Target, a DUF6415 family natural product biosynthesis protein from Streptomyces albidoflavus: MPTTETIEDLIEEGLRQGPVPSYVRVGQLNQAIRTEVARAIPLVTARAEHLPDTQRAEISAAIAAAERTLAGGLGDGLVSAVAHVQLLARHARTLRSYEPDAT

Starting nanobody, numbered sequentially along the chain: EVQLVESGGGVVQPGGSLRLSCAASGSTISSSAMAWYRQAPGKQRELVALIALDGGTESADSVKGRFTISRVNAKDTVYLQMNSLRPEDTALYYCYMLNIVPGSAGRYWGQGTLVTVSS

Predicted starting complex, target first:
């Protein structure tokens, strides 16, 4: 039986408050979650243009925050790398909640 | 400095086809999500199609089955194949790029290429 990790599983792993993952695993999560954030941003950008001003401002702020996190990287150690991935995971969850037909 | 240059727009009759191109310079597209948006006169801009870094694609319902986005990373170019064109597809079409490389991340827009579908 094939084993699959869904993007939802990876986001949930990034959000987890439990044991610290290995640096290699953090790198894998970083790559996958950054790709998902990059997929979500154009979709959410387009949706925001069709929403009332208050919702549009909220979504625009979420996009800007995600872009600021994308501009950075894992940093120099495991603590900074875990923190970066957790922040990416929060952005991914937030952006996905704004998608028109979120799955 | 990153630039996106669209081409391939023009005037075509209903039912016709066009292929739009967007060439990136100053950055590679392999590290970017790419998309096409359009804006018709008097309307808000809308997403037409996107292609993710992994090659996954998504399209607006209004163009599904008629428009196909693709990318050739070696050429730093993204394409939009538009078939079965309708008058409501008349719009200025914009290329969009979101680069996610740390230190050089950013979003970029082209200037647009005009597509007019009329008899």
């Amino acid at each position: 039986m094939p084993t699959t990790e869904t993007i939802e599983d990876l986001i949930e792993e990034g959000l987890r408050q439990g044991p610290v993952p290995s640096y290699v695993r953090v790198g894998q999560l970083n790559q996958a979650i950054r790709t998902e954030v990059a997929r979500a941003i154009p979709l959410v950008t387009a949706r925001a243009e069709h929403l009332p001003d208050t919702q549009r401002a909220e979504i625009s702020a979420a996009i800007a925050a995600a872009e600021r996190t994308l501009a950075g990287g894992l940093g120099d150690g495991l603590v900074s790398a875990v923190a970066h991935v957790q922040l990416l995971a929060r952005h991914a969850r937030t952006l996905r909640s704004y998608e028109p037909d979120a799955t | 400095e990153v630039q996106l240059v669209e081409s391939g727009g023009g005037v075509v009759q209903p039912g016709g086809s066009l292929r739009l191109s967007c060439a990136a310079s100053g950055s590679t597209i392999s590290s970017s999500a790419m998309a096409w948006y359009r804006q018709a006169p008097g309307k808000q801009r809308e997403l037409v199609a996107l292609i993710a870094l992994d090659g996954g694609t998504e399209s607006a319902d209004s163009v599904k089955g008629r428009f196909t986005i693709s990318r050739v990373n070696a050429k730093d170019t993204v394409y939009l194949q538009m078939n079965s064109l309708r008058p409501e597809d008349t719009a200025l079409y914009y290329c969009y790029m979101l680069n996610i490389v740390p230190g050089s991340a950013g979003r970029y827009w082209g200037q647009g290429t005009l597509v007019t579908v009329s008899s």

All structures and effects on binding described here were computed, and none was confirmed by experiment.

## Trial 1: Position 33

A33V enlarged the binder's CDR1 residue Ala33, which rested against target Ala38. Relative to the incumbent (the best design so far, here the starting one), the variant was predicted to bind far worse. Val33 still touched Ala38, and the binder's Glu58 and Arg107 gained packing against target Arg39 and Glu67, respectively. These contacts did not explain the loss.

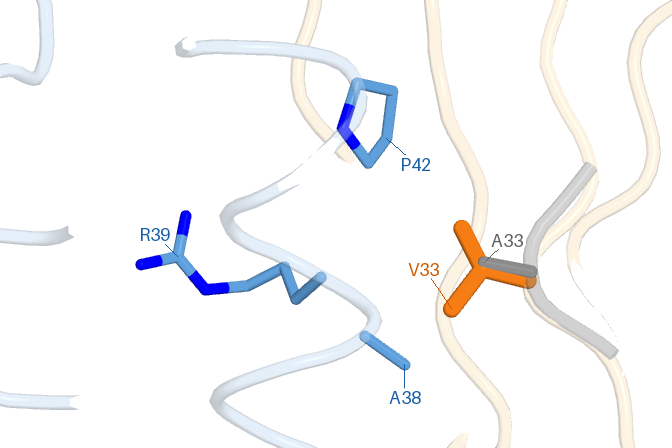
A33V near target Ala38, Arg39 and Pro42, with the old side chain gray, the new one orange and target residues blue. Throughout, dashed lines are the polar contacts of just the one model drawn; the text follows the consensus of the predictions, so the two can differ.

## Trial 2: Position 103

G103N added a side chain to CDR3 Gly103, whose backbone formed a hydrogen bond with that of target Ala71. In this binder, the mutation was predicted to reduce binding. Asn103 only grazed Ala71, and the bond disappeared. Glycine can adopt backbone angles that strain other residues, which may have let the loop make this close approach.

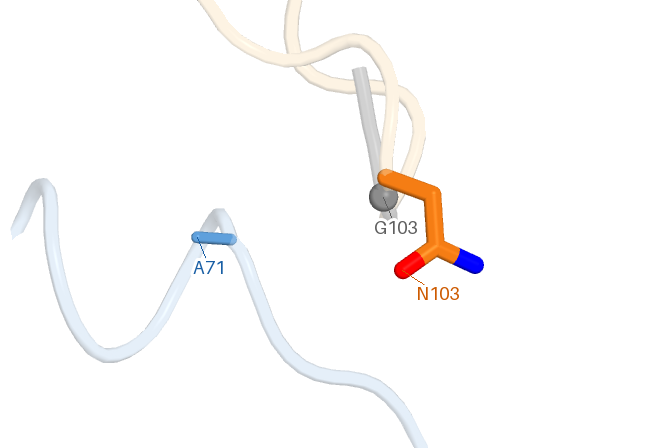
G103N beside target Ala71.

## Trial 3: Positions 96, 100 and 103

Y96I+I100W+G103I changed three CDR3 residues. Tyr96 lay against target Pro42, and Gly103 bonded to Ala71. Ile100 touched target Arg34, Ala38 and Leu70, with a backbone hydrogen bond to Arg34.

With these mutations, the modelled binder held the target far less firmly, and no reliable binding pose emerged. Losing an aromatic ring, adding a bulky tryptophan or stiffening the glycine position could each have contributed.

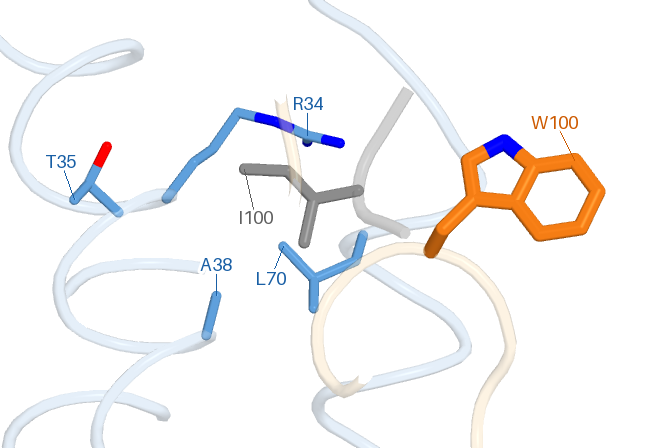
I100W overlaid on the incumbent's pose, with target Arg34, Thr35, Ala38 and Leu70.

## Trial 4: Positions 52, 58 and 102

A52E+E58W+P102Y spanned two loops. In CDR2, Ala52 brushed target Arg39 and Glu58 formed a salt bridge with it. In CDR3, Pro102 lay against target Arg34, Gly72 and Gly73.

Compared with the incumbent, the combination was predicted to reduce affinity sharply. The binder could not be placed with confidence. Tryptophan could not keep the salt bridge, and the new glutamate at 52 apparently did not compensate, though any of the mutations might have been responsible.

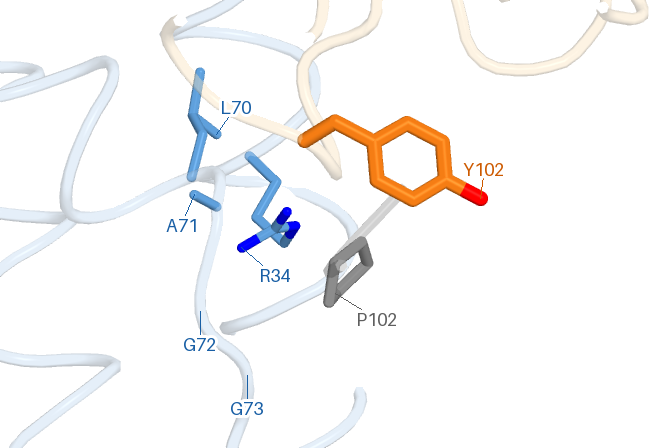
P102Y overlaid on the incumbent's pose, with target Arg34, Leu70, Ala71, Gly72 and Gly73.

## Trial 5: Positions 96, 105 and 107

Y96E+A105P+R107L replaced the CDR3 residues that touched target Pro42 and Ala71 and formed a salt bridge with Glu67, respectively. With this set, the binder was expected to bind much less tightly. Its position on the target became uncertain. A charge facing nonpolar Pro42 and a greasy leucine facing charged Glu67 were both plausible mismatches, and proline may have distorted the loop.

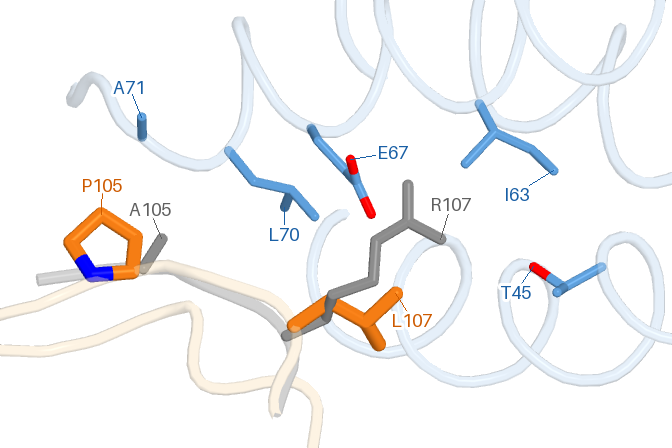
A105P and R107L overlaid on the incumbent's pose, with target Thr45, Ile63, Glu67, Leu70 and Ala71.

## Trial 6: Position 106

G106R changed CDR3 Gly106, which had no lasting contact with the target. Relative to the incumbent, the variant was predicted to bind better, and it became the new incumbent.

Arg106 made no lasting contact either, but the interface shifted. The binder's Leu47 gained packing against target Pro42, and its Leu53 against Thr35 and Ala38. The binder's Ile100 lost its contacts with target Arg34 and Ala38, including the hydrogen bond. The benefit therefore seemed indirect, perhaps arising from a changed CDR3 shape that seated the nanobody differently.

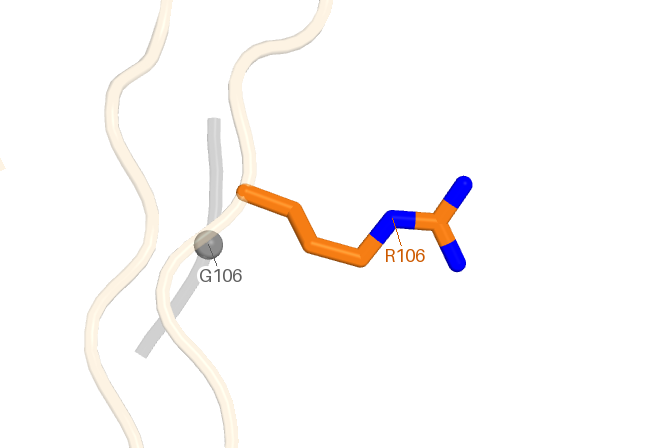
G106R, with no target residue near enough to be drawn.

## Trial 7: Positions 96, 98 and 102

Y96I+L98M+P102T altered CDR3, where Tyr96 met target Pro42, Leu98 nestled against Ala38 and Ile41, and Pro102 now only skimmed Ala71. In this binder, the mutations were predicted to reduce binding greatly. No dependable pose was found. Isoleucine and methionine are still hydrophobic, so shape may have mattered at this patch, although removing the proline could also have loosened the loop.

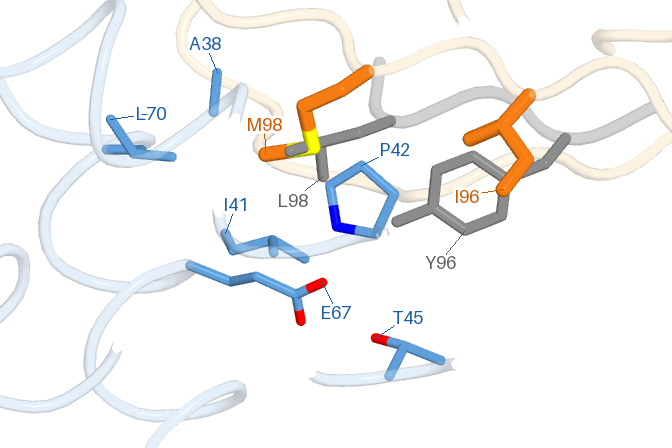
L98M and Y96I near target Ala38, Ile41, Pro42, Thr45, Glu67 and Leu70.

## Trial 8: Positions 100, 104 and 105

In I100D+S104M+A105Y, the outgoing CDR3 residues were Ile100, against target Leu70; Ser104, at the fringe of Ala71; and Ala105, against Glu67. With these mutations, the modelled binder held the target much less firmly. The new contacts could not be established. Aspartate beside a leucine would be costly to strip of water, and tyrosine may have been too large for the space at 105.

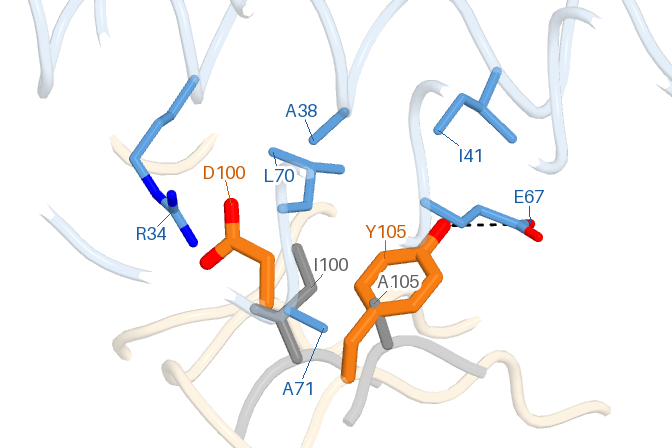
A105Y and I100D near target Arg34, Ala38, Ile41, Glu67, Leu70 and Ala71.

## Trial 9: Position 105

A105L lengthened the small CDR3 side chain that sat against target Glu67. Compared with the incumbent, it was predicted to reduce affinity steeply. This mutation alone was enough to leave the binding pose unresolved. The loop probably lay too close to the target's helix to accommodate leucine, so extra hydrophobic surface brought no reward.

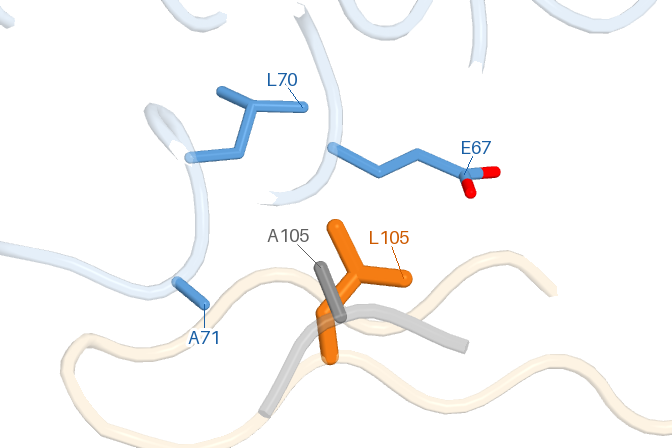
A105L near target Glu67, Leu70 and Ala71.

## Trial 10: Positions 50, 58 and 96

L50G+E58L+Y96I affected CDR2 Leu50, which touched target Leu43; CDR2 Glu58, which packed against Arg39 and paired with its charge; and CDR3 Tyr96, which covered Pro42. With these replacements, the binder was expected to bind far less tightly. No trustworthy arrangement of the complex emerged. Support was probably lost at several points along one target helix, but the individual costs could not be separated.

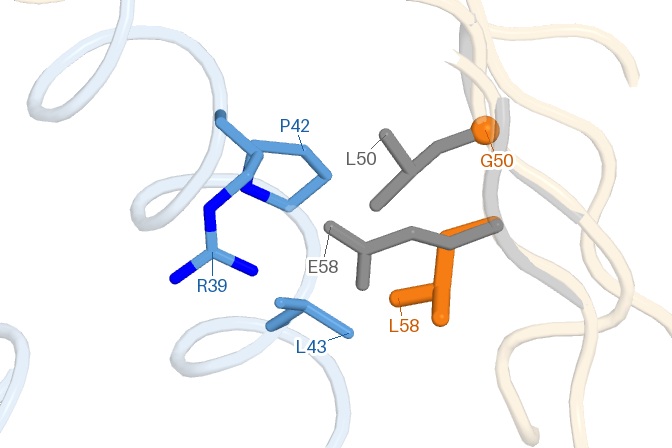
E58L and L50G overlaid on the incumbent's pose, with target Arg39, Pro42 and Leu43.

## Trial 11: Positions 33, 104 and 105

A33P+S104N+A105V changed CDR1 Ala33, against target Ala38, along with CDR3 Ser104, which brushed Ala71, and Ala105, against Glu67. Relative to the incumbent, the variant was predicted to bind worse.

Pro33 and Asn104 kept the old contacts, while Val105 reached target Leu70 and Ala71 as well as Glu67. The binder's Leu50 gained target Pro42, and its Ala52 gained Arg39. However, the binder's Leu98 lost target Ala38, and its Ile100 lost Leu70. Valine may have displaced neighboring side chains, although its effect was not isolated.

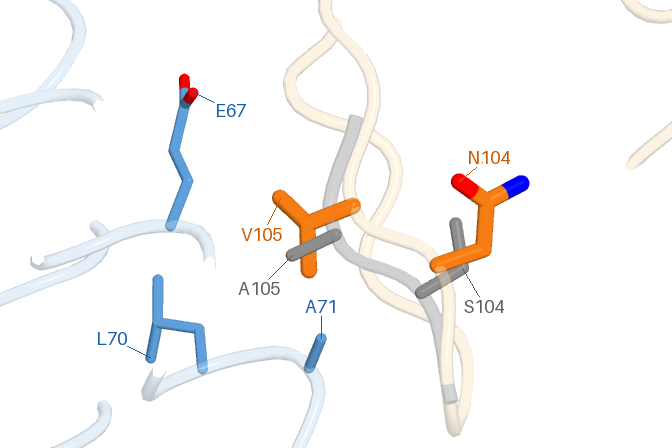
A105V and S104N near target Glu67, Leu70 and Ala71.

## Trial 12: Positions 33, 101 and 107

A33V+V101Q+R107T replaced CDR1 Ala33, against target Ala38; CDR3 Val101, which barely reached Ala71; and CDR3 Arg107, which packed against Glu67 and formed a salt bridge with it. In this binder, the combination was predicted to boost binding. It became the incumbent, with G106R retained.

Val33 stayed against Ala38, Gln101 remained peripheral, and Thr107 formed a hydrogen bond with Glu67. A short hydroxyl side chain may have satisfied that glutamate at less cost in flexibility than arginine, but no single mutation could be credited. A33V had been strongly unfavorable in trial 1, so either its effect depended on the surrounding sequence or its partners outweighed it.

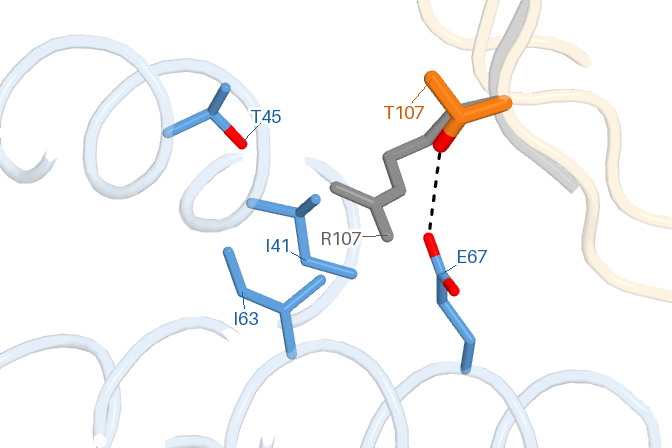
R107T near target Ile41, Thr45, Ile63 and Glu67.

## Trial 13: Position 28

T28S removed a methyl group from CDR1 Thr28, which had no persistent contact with the target. With T28S, the modelled binder held the target about as firmly, and the incumbent stayed. Ser28 also remained clear of the target, consistent with a conservative change outside the interface mattering little.

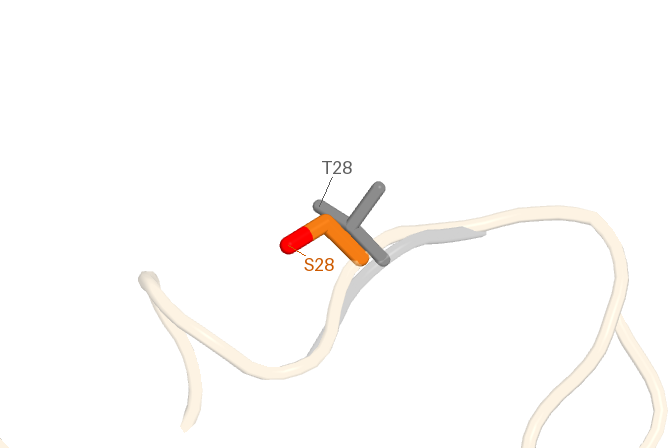
T28S, with no target residue within drawing range.

## Trial 14: Positions 54, 96 and 105

D54E+Y96N+A105V involved CDR2 Asp54, against target Thr35; CDR3 Tyr96, against Pro42; and CDR3 Ala105, now against both Glu67 and Ala71. Compared with the incumbent, the set was predicted to reduce affinity severely. The pose became unreliable. A variant carrying Val105 had kept a defined pose in trial 11, so suspicion fell more on the loss of Tyr96, though D54E and the changed background could not be excluded.

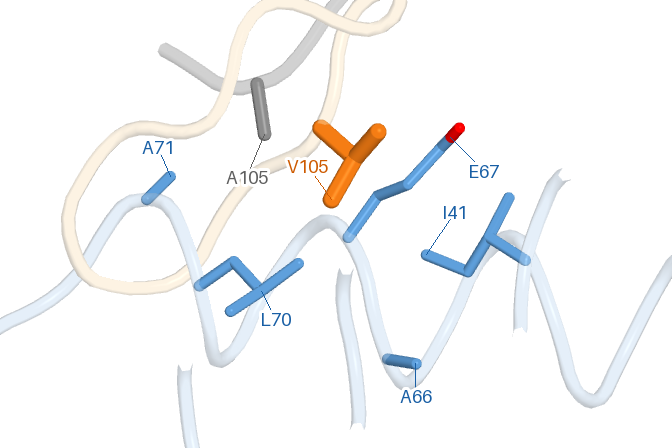
A105V overlaid on the incumbent's pose, with target Ile41, Ala66, Glu67, Leu70 and Ala71.

## Trial 15: Positions 53, 102 and 104

L53I+P102V+S104R changed CDR2 Leu53, which lay across target Thr35 and Ala38, and CDR3 Pro102 and Ser104, both at the edge of Ala71. With these mutations, the binder was expected to bind much less tightly.

Ile53 lost Thr35 and only grazed Ala38, while Val102 and Arg104 remained marginal. Isoleucine branches nearer the backbone than leucine and may have fitted this surface poorly. The CDR3 mutations could also have altered the loop's shape.

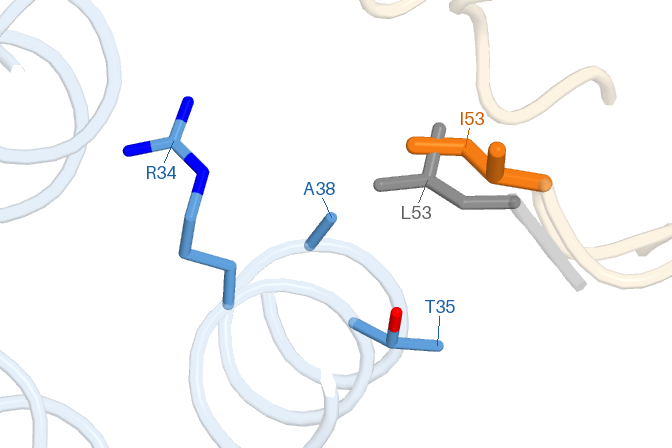
L53I near target Arg34, Thr35 and Ala38.

## Trial 16: Positions 53, 98 and 104

L53Y+L98F+S104T placed rings at CDR2 Leu53, against target Thr35 and Ala38, and CDR3 Leu98, against Ala38 and Ile41. It also added a methyl group to CDR3 Ser104, which skimmed Ala71. Relative to the incumbent, this variant was predicted to bind far worse. No convincing pose remained. Both leucines converged on Ala38, so larger, rigid side chains may have crowded that spot.

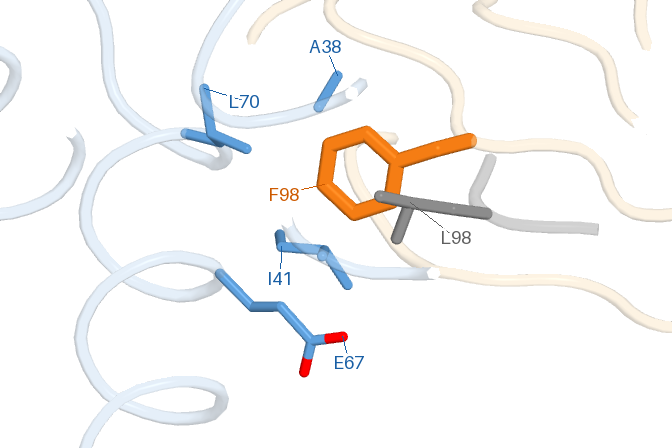
L98F near target Ala38, Ile41, Glu67 and Leu70.

## Trial 17: Position 50

L50S put a small polar residue in place of CDR2 Leu50, which leaned on target Leu43. In this binder, it was predicted to reduce binding, and the incumbent was kept. Ser50 hardly reached Leu43, and new packing between the binder's Val33 and target Pro42 apparently did not compensate. The pairing of leucines probably buried useful hydrophobic surface.

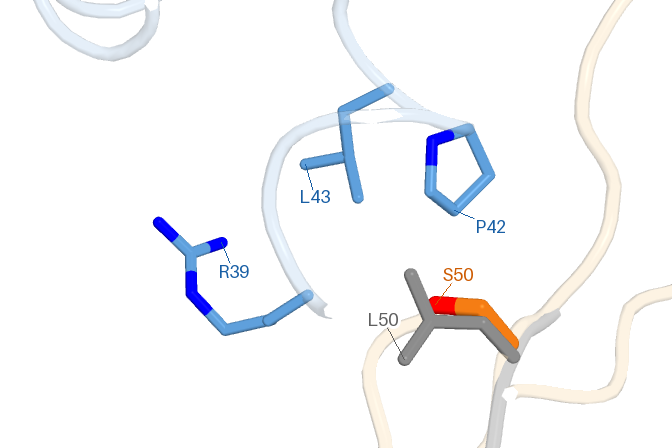
L50S near target Arg39, Pro42 and Leu43.

## What the predictions favored

The best design came from trial 12 and carried A33V+V101Q+G106R+R107T. It had a confidently modelled interface and was predicted to bind far better than the starting nanobody.

Final sequence: EVQLVESGGGVVQPGGSLRLSCAASGSTISSSVMAWYRQAPGKQRELVALIALDGGTESADSVKGRFTISRVNAKDTVYLQMNSLRPEDTALYYCYMLNIQPGSARTYWGQGTLVTVSS

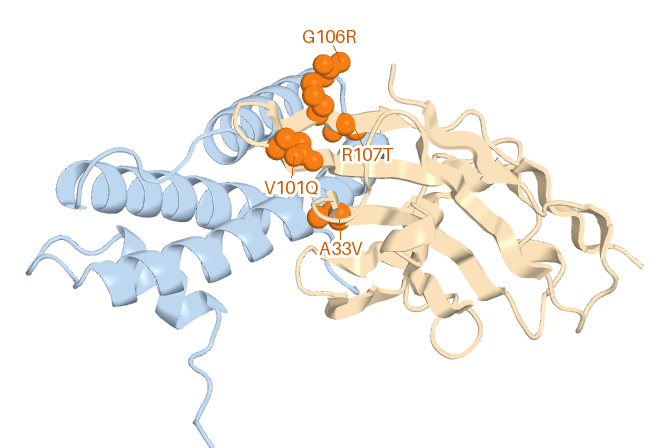
The whole final complex, with the target pale blue, the binder pale orange and side chains that differ from the start as orange spheres.

The predictions favored closely fitting, largely nonpolar side chains against the target's helices. The binder's Leu50 and framework Leu47 met target Leu43, Tyr96 covered Pro42, and Ile100 met Leu70. The binder's Val33, Leu53 and Leu98 gathered around target Ala38, with Leu98 also reaching Ile41. Of the leucines, only Leu50 was tested alone. Every variant lacking Tyr96 lost its pose, but each carried other mutations too.

Polar partners completed the interface: an acid at binder position 58 for target Arg39, and a hydrogen-bond donor at 107 for Glu67. In the framework, which was never varied, Tyr37 bonded to the backbone of target Pro42, Gln44 to His50 and the backbone of Glu49, and Arg45 formed a salt bridge with Glu49.

Near target Ala71, the predictions favored a compact CDR3, with glycine at 103 and alanine at 105. Arginine was preferred to glycine at 106 despite making no lasting contact. The changes to avoid, by these predictions, were added bulk at 103 or 105 and a small polar residue at 50. On the weaker evidence of combined mutations, they also included replacing Tyr96 or Glu58, reshaping Leu53 or Leu98, and putting a charge or large ring at 100.